User: The target is a DOD-type homing endonuclease domain-containing protein from Candidatus Kaiserbacteria.

Target sequence: MGAIKTLRYPKKSHRKKVTIPKRSKALAEFHGIMLGDGGIGNPWQATITLNATKDREYARYIQKLVSDLFALAPVIIKSKDRDALRILINSTTTVDFLVSSGLSRGNKLAKGLRIPKWILAKPSYRLACVRGLVDTDGCIFIHKHVVAKKLYRNIGLTFSSRSPELIFQVAAILGEFKIVPHITMRGTDIYLYQADAVARYLEIFGSSNTRITSVYEQWRGDRAA

Starting binder: MEEELARLFEESLLYSGDFIAFPFESGGRRYYQIKRGKETKVFTDEEEFIRELRRLIEEAKRR

Folding the sequences together gives this model.
């Protein structure tokens, strides 16, 4: 009750109220998504920018996640001049909540991009948050190599960030689950180069993004064939 | 030792406000790093890393 009274609502007498969620795995995953592809540039709007072609199904997942967490329907806009989708969360109340729970207004890199302490405090929250981060700023790769005149197809997974603290936090969480990443000399990329490491990541952390799961399943199916 | 390291990494995350400890590979070699504010310490010796990580966890618990 007190949280509802302390939150700002846009001035509209019959507008539907939003829900302020409790801490949960779903909220932790949403934080990962926001740290990855999200932004808070206005007091009344949070945005998530995705690739319109590759992330179409993931956008539907995020739409449901937002609806379940906040009891609001985000607006989705497809760009005419880029292959991009924008998910708009139009609520001053929700923005205030997100900032109070660890997200930054404005240029998130300049303000220090990090996983909030409340997420780091619970294993299930760490898992969910990393899933959200990798599902947005991660990439699954298939590399082809010729060795002794045979073609080999190797799978890899990467996560990129210009925040050194975020890279370190993700590496620590991966280490908790016995996954030792490669970190590039610039300190901006985490790589899992071995198929076993990618498989272990997906088994433990999972993925809500078909951009990742479909490539992995195709690679597995091709080897079985 | 692998199980011990995983447990220590899990426990250390409870104190992430004080320090961050993580493993990484580079150039085919395994390293361990502990970052405390602006101070960074890099280890190639797993036993040395475990001893320091345990010490920092115990120090953080006493606050």
């Amino acid at each position: 009750m007190g949280a509802i009274k302390t939150l700002r609502y846009p001035k509209k007498s019959h507008r539907k109220k939003v829900t302020i969620p409790k801490r949960s795995k779903a909220l932790a995953e949403f934080h990962g998504i926001m740290l990855g592809d999200g932004g808070i540039g206005n007091p009344w709007q949070a945005t998530i920018t995705l690739n319109a072609t590759k992330d179409r199904e993931y956008a539907r997942y995020i739409q449901k996640l937002v609806s379940d967490l906040f009891a609001l329907a985000p607006v989705i806009i497809k760009s005419k001049d880029r292959d991009a989708l924008r998910i708009l969360i139009n609520s001053t109340t929700t923005v205030d909540f997100l900032v109070s729970s660890g997200l930054s207004r404005g240029n998130k890199l300049a303000k220090g991009l990090r996983i909030p302490k409340w997420i780091l405090a619970k294993p299930s929250y760490r898992l969910a948050c990393v899933r959200g981060l990798v599902d947005t700023d991660g990439c699954i790769f298939i590399h082809k190599h010729v060795v002794a005149k045979k073609l080999y197809r190797n799978i890899g997974l990467t996560f990129s960030s210009r925040s050194p603290e975020l890279i370190f936090q993700v590496a620590a969480i991966l280490g908790e689950f016995k996954i030792v990443p490669h970190i590039t000399m610039r300190g901006t990329d985490i790589y899992l180069y071995q198929a076993d490491a990618v498989a272990r990541y997906l088994e433990i952390f999972g993925s809500s993004n078909t951009r990742i799961t479909s490539v992995y399943e195709q690679w597995r199916g091709d080897r079985a064939a | 030792m692998e199980e011990e390291l995983a447990r220590l990494f899990e426990e250390s995350l409870l104190y992430s406000g004080d320090f961050i400890a993580f493993p990484f590979e580079s150039g085919g070699r395994r390293y361990y790093q502990i970052k405390r504010g602006k101070e960074t310490k890099v280890f190639t010796d797993e036993e040395e890393f475990i001893r320091e990580l345990r010490r920092l966890i115990e120090e953080a618990k006493r606050r």

Model: All structures and outcomes here are computed predictions, untested by experiment.

User: In the binder's first strand, A21 grazes target A172 and F24 rests on target I183. Do A21→P and F24→M together make it a weaker binder?

Model: Yes, it is predicted to be weaker, so the starting binder remains the best design so far. The variant has no reliable placement on the target. Proline may disturb the strand's hydrogen bonding, and methionine lacks the flat ring, but either edit could be responsible.

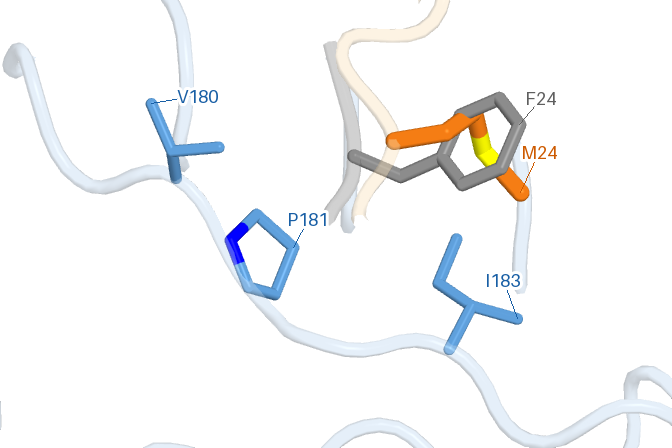
F24→M overlaid on the earlier pose near target V180, P181 and I183, with the old side chain gray, the new one orange and target residues blue. These views use one predicted model apiece and draw its polar contacts as dashes; the text counts only contacts that most of the models share.

User: Binder A6, in the first helix, sits against target E176 and K178, and I20, in the first strand, against target F168. Assess whether A6→G with I20→V damages binding.

Model: It does; predicted binding suffers, and both edits are dropped. No convincing complex emerges. Each removes a carbon from a packing contact, and glycine may also loosen the helix, though their effects cannot be separated.

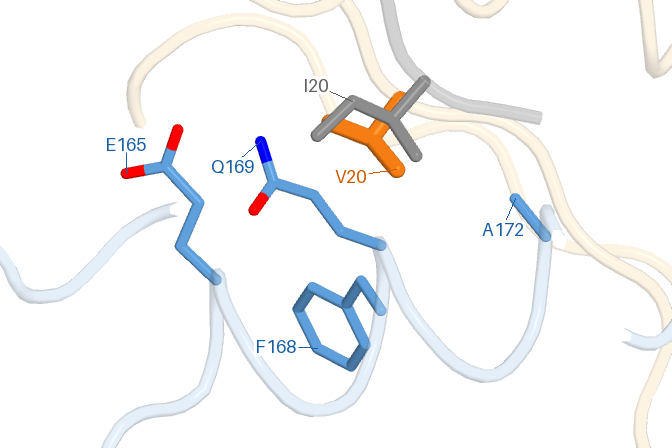
I20→V near target E165, F168, Q169 and A172.

User: Would A21→K alone, replacing the binder alanine that grazes target A172, disrupt binding?

Model: Yes, modelled binding is disrupted, and A21 stays. The binder's position becomes uncertain. Losing so light a contact hardly explains this; the long, charged lysine may suit the binder's own fold poorly.

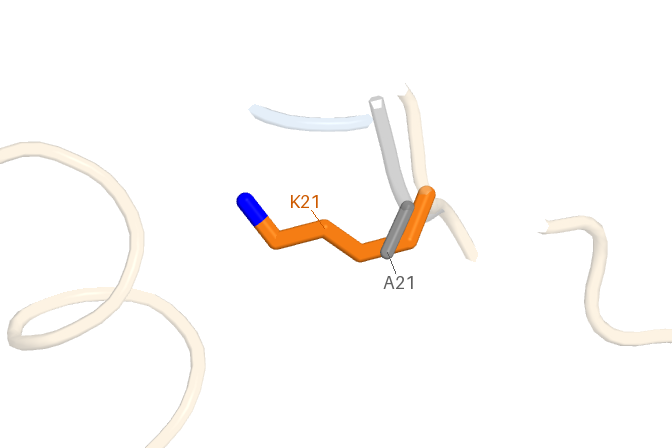
A21→K overlaid on the earlier pose, with no target residue near enough to draw.

User: Binder P23, in the first strand, lies against target G175 and V180. Predict the outcome of P23→A on complex formation.

Model: Complex formation is predicted to be strongly favoured, making this the best design so far. Alanine keeps only the contact with target V180, so added packing is not the explanation. It restores a backbone NH and frees the geometry that proline constrains, which may help the strand settle against the target.

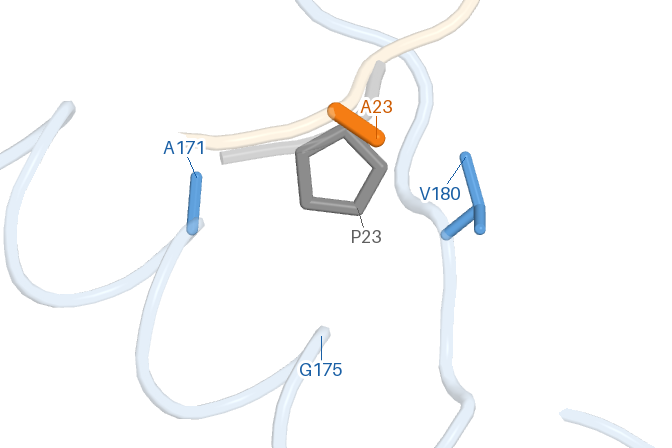
P23→A near target A171, G175 and V180.

User: Binder L14, in the first helix, touches target A121. Binder E25, in the first strand, packs against target V180, pairs backbone to backbone with P181 and I183, and makes a backbone hydrogen bond to H182. Is L14→I with E25→S something I'd regret ordering, binding-wise?

Model: No, it improves predicted binding, and both edits carry forward. I14 brushes target L120, A121 and R126. S25 keeps only the backbone pairing with target P181 and I183, suggesting that the glutamate side chain is dispensable. Neither edit can be credited alone.

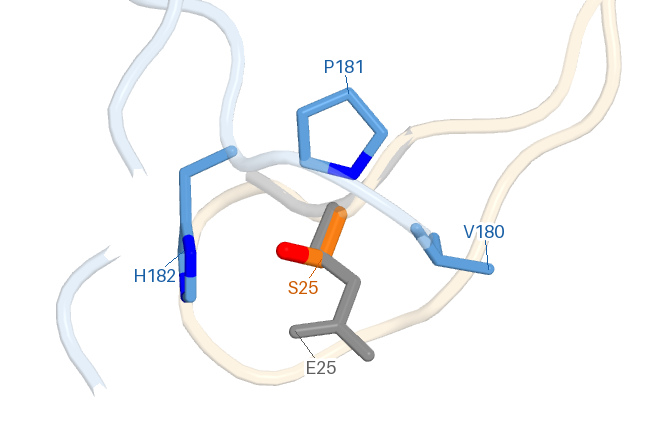
E25→S near target V180, P181 and H182.

User: Binder E10, in the first helix, forms a salt bridge with target R126 and presses against the like-charged target E176. Is this binder improved by E10→R?

Model: It appears not; predicted binding worsens sharply, and E10 stays. The variant finds no dependable pose. Arginine should suit target E176 but gives up the bridge to R126, a trade that may be costly in this particular sequence.

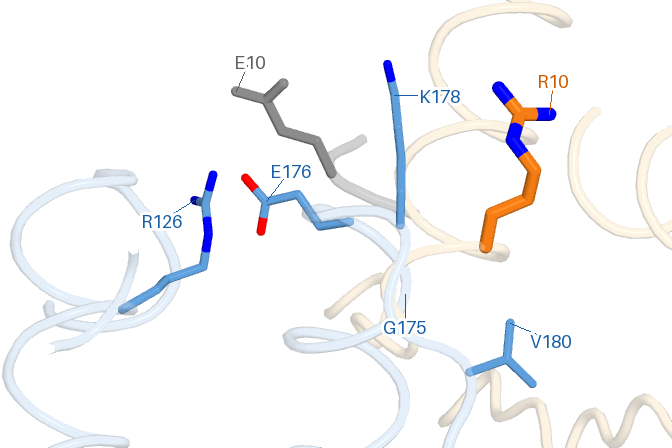
E10→R overlaid on the earlier pose near target R126, G175, E176, K178 and V180.

User: Binder L13, in the first helix, nestles against target R126, A172 and I173. Does L13→I make this a weaker binder?

Model: Yes, much weaker in the prediction, so leucine is kept. The docking becomes unreliable. Isoleucine is equally large and oily but branches closer to the backbone, which suggests that this spot is selective for shape.

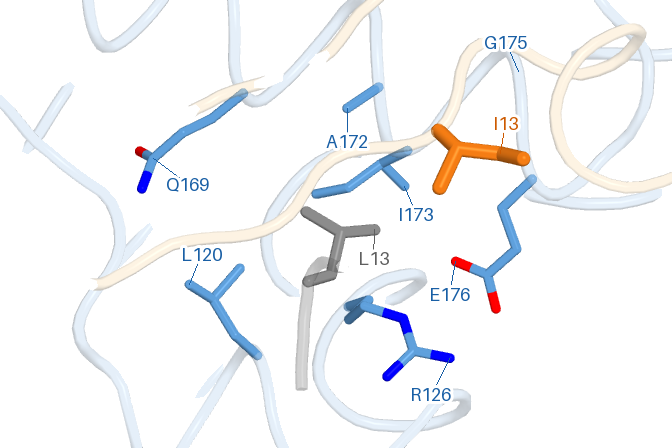
L13→I overlaid on the earlier pose near target R126, A172, I173 and E176.

User: Binder E3, early in the first helix, lies against target K178 and forms a salt bridge with it. Assess whether E3→L damages binding.

Model: It does; computed binding suffers badly, and E3 stays. No trustworthy arrangement remains. Leucine cannot pair with the lysine's charge, so the salt bridge probably helps anchor this end of the helix.

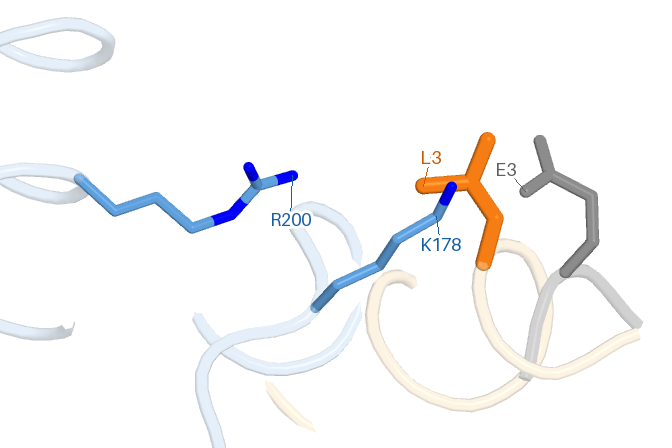
E3→L overlaid on the earlier pose near target K178 and R200.

User: Binder L13 contacts target R126, A172 and I173, while binder F24 contacts target I183. Would L13→Y with F24→L disrupt binding?

Model: Yes, predicted binding is severely disrupted, and neither edit is kept. The complex is too uncertain to read contacts from. Tyrosine may be too bulky for leucine's place, and losing the ring at binder position 24 may also hurt.

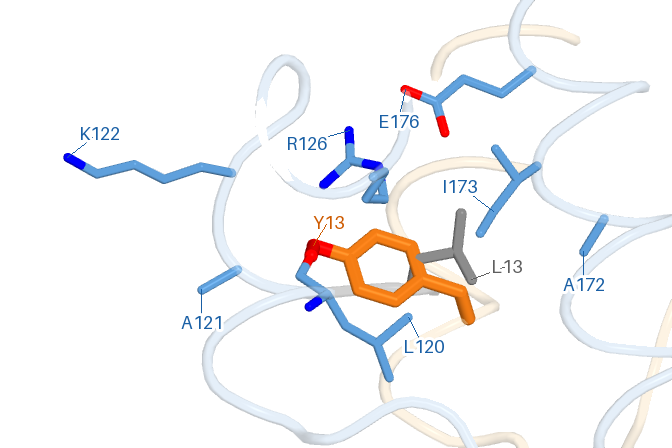
L13→Y near target L120, R126, A172, I173 and E176.

User: Binder E10 bridges to target R126 and lies against E176. Binder S12, in the same helix, has no consistent target contact, and S25 pairs with the backbone of target P181 and I183. Predict the outcome of E10→R, S12→M and S25→E together on complex formation.

Model: Complex formation is predicted to be favoured, and this becomes the best design so far. R10 lies against target E176, removing the like-charge pairing but losing the bridge to R126. M12 grazes target A172, and E25 regains target V180 and H182 while keeping its backbone pairing. Binder I20 loses a contact with target E165. Since E10→R fares badly alone, its effect seems to depend on the accompanying edits, and the contacts do not show how.

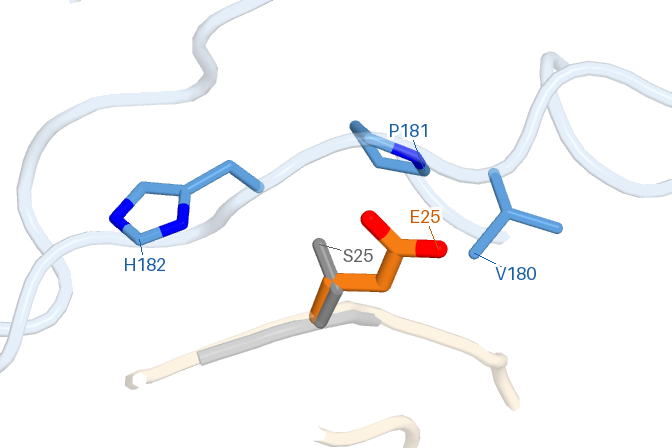
S25→E near target V180, P181 and H182.

User: Binder S16, in the loop after the first helix, just reaches target K117. Is S16→E something I'd regret ordering, binding-wise?

Model: Not really; predicted binding is about the same, and the best design so far keeps S16. Glutamate forms a salt bridge with target R114 and leans on K117. That pairing may barely repay the cost of pulling charged groups away from water.

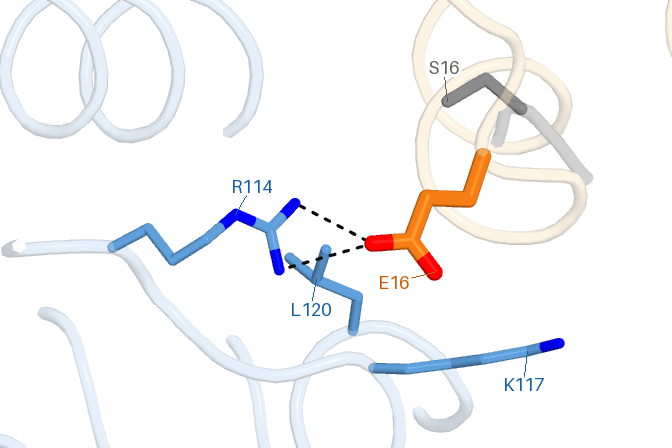
S16→E near target R114, K117 and L120.

User: Is this binder improved by S16→T, at that same light contact with target K117?

Model: It appears not; modelled binding worsens greatly, so serine stays. Threonine makes no lasting target contact, and the binder shifts position. Since the longer glutamate is tolerated, branching next to the backbone is a likelier problem for this loop than size.

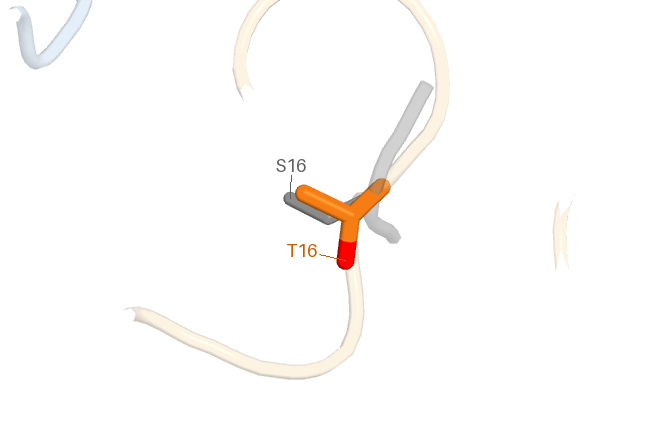
S16→T with the old binder overlaid on the variant's pose and no target residue near enough to draw.

User: Binder A23 rests on target V180. Does A23→L make this a weaker binder?

Model: Yes, weaker by prediction, and alanine is retained. Leucine touches the same valine and gains no new partner. With alanine ahead of both proline and leucine, this strand position seems to prefer a small side chain on an ordinary backbone.

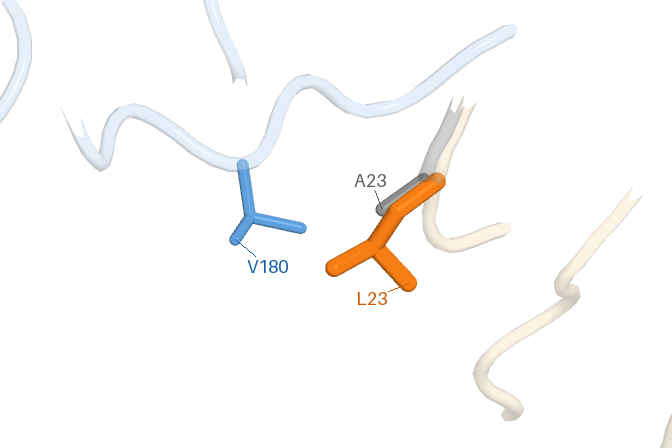
A23→L beside target V180.

User: Binder E25 touches target V180 and has backbone hydrogen bonds with P181, H182 and I183. Assess whether E25→G damages binding.

Model: It doesn't; predicted binding improves, giving a new best design so far. Glycine loses target V180 and H182 but keeps the backbone pairing with P181 and I183. Serine and glutamate share that pairing, so it is probably what matters here, and glycine's flexibility may let it form more comfortably.

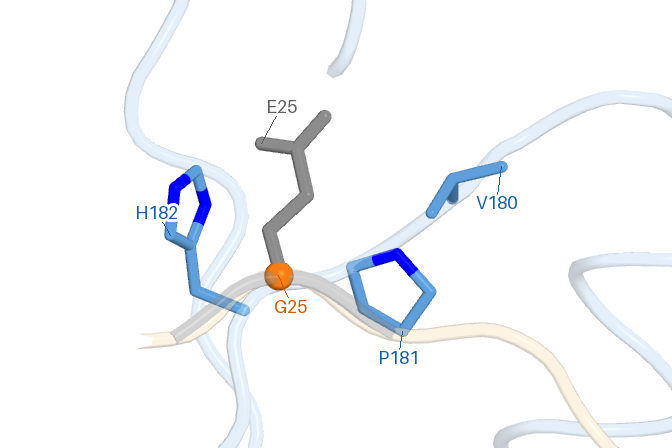
E25→G near target V180, P181 and H182.

User: Binder L13 now contacts target R126, A172, I173 and E176. Binder F22, in the first strand, sits among target F168, A171, A172 and I183. Would L13→W with F22→M disrupt binding?

Model: Yes, computed binding is heavily disrupted, and both edits are discarded. W13 packs against target L120, R126, A172 and I173 and hydrogen-bonds to E176, while M22 keeps phenylalanine's partners. Binder S26 gains a hydrogen bond to the backbone of target I183, and binder Q33 reaches target F168, but binder E2 and A23 lose target K178 and V180, respectively. Tryptophan's bulk may unseat the binder, or methionine may fill the hydrophobic patch less well despite touching the same residues.

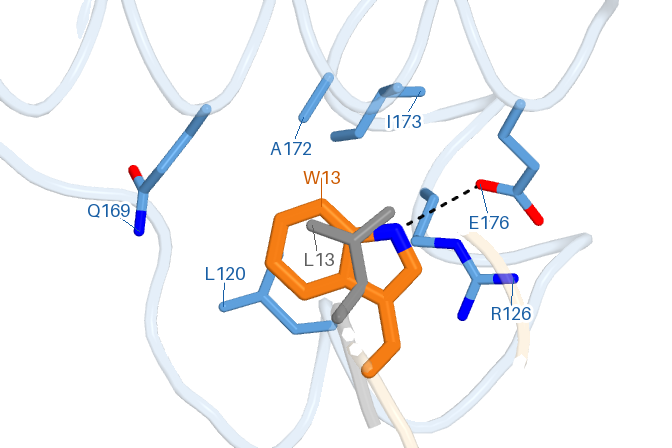
L13→W near target L120, R126, A172, I173 and E176.

User: Binder I14 touches target A121, loop residue G17 grazes target K117, and I20 lies against target F168 and Q169. Predict the outcome of I14→L, G17→K and I20→V on complex formation.

Model: Complex formation is predicted to be disfavoured, so none carries forward. L14 and K17 keep the same partners, but V20 loses target Q169, and binder E2 loses target K178. Reduced packing may contribute, as may placing a lysine near target K117, but no single cause is isolated.

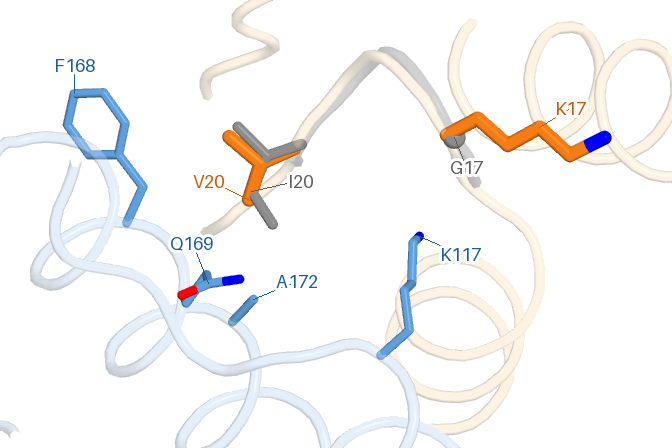
I20→V and G17→K near target K117, F168, Q169 and A172.

User: Binder A6 sits against target E176 and K178. Is A6→K something I'd regret ordering, binding-wise?

Model: Probably; predicted binding gets much worse, and A6 stays. The variant has no well-defined position on the target. Although lysine could pair with target E176, it may crowd this close approach and repel K178.

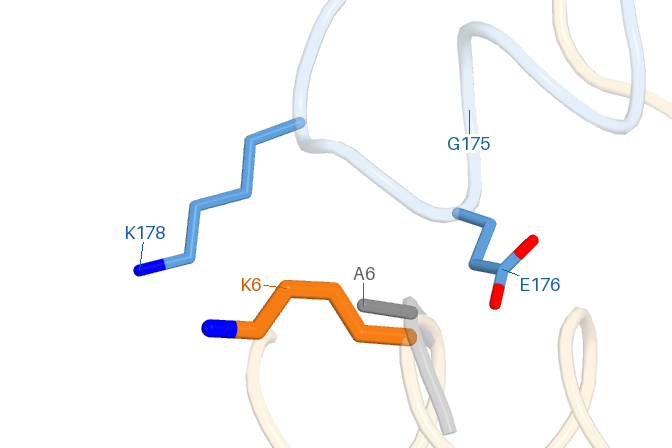
A6→K near target G175, E176 and K178.

User: Binder E3 forms a salt bridge with target K178, and F9, in the same helix, covers target G175 and E176. Is this binder improved by E3→Q with F9→E?

Model: It appears not; predicted binding worsens markedly, and both edits are dropped. No credible bound pose is found. Glutamine removes the bridging charge, while glutamate replaces a ring with a negative charge beside target E176. Either could explain the loss.

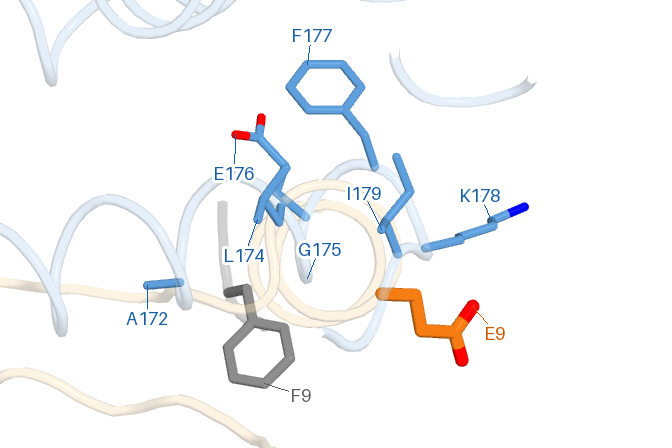
F9→E overlaid on the earlier pose near target A172, G175, E176 and K178.

User: Which design comes out best overall?

Model: The one carrying E10→R, S12→M, L14→I, P23→A and E25→G. It has a confidently modelled interface and is predicted to bind far better than the starting binder.

Final sequence: MEEELARLFREMLIYSGDFIAFAFGSGGRRYYQIKRGKETKVFTDEEEFIRELRRLIEEAKRR

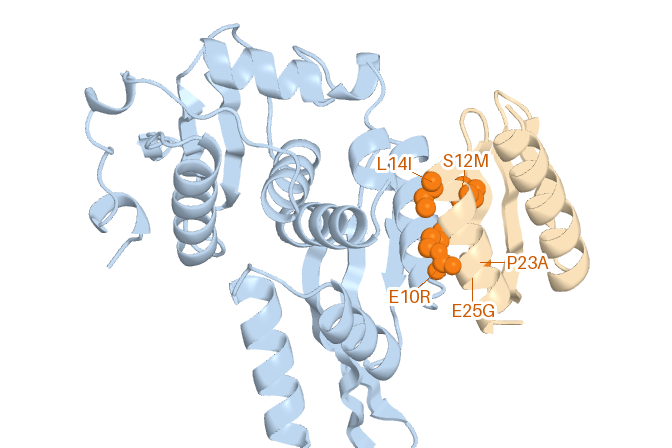
The whole final complex, with the target pale blue, the binder pale orange and side chains that differ from the start as orange spheres.

User: What does this target want from a binder?

Model: The predictions favour a helix and a strand fitted closely around the target's surface from F168 to I183. On the binder's helix, they favour an acidic E3 for target K178, a small A6 against target E176 and K178, and leucine at 13 against target R126, A172 and I173. Binder F9 covers target G175 and E176, though it is never edited alone. R10, M12 and I14 help only as parts of combinations, and arginine at 10 is strongly disfavoured when tried by itself.

On the binder's strand, the predictions favour alanine at 23 against target V180 and glycine at 25, whose backbone pairs with target P181 and I183. Hydrophobic I20, F22 and F24 cover the patch around target F168 and I183. Every variant replacing them scores worse in prediction, though always alongside other edits.

The predictions argue against removing the charge at binder position 3, lysine at 6 or 21, isoleucine at 13, threonine at 16, and proline or leucine at 23. Large rings at 13 also look risky. Throughout, side-chain shape and backbone fit appear to matter more than gaining extra contacts.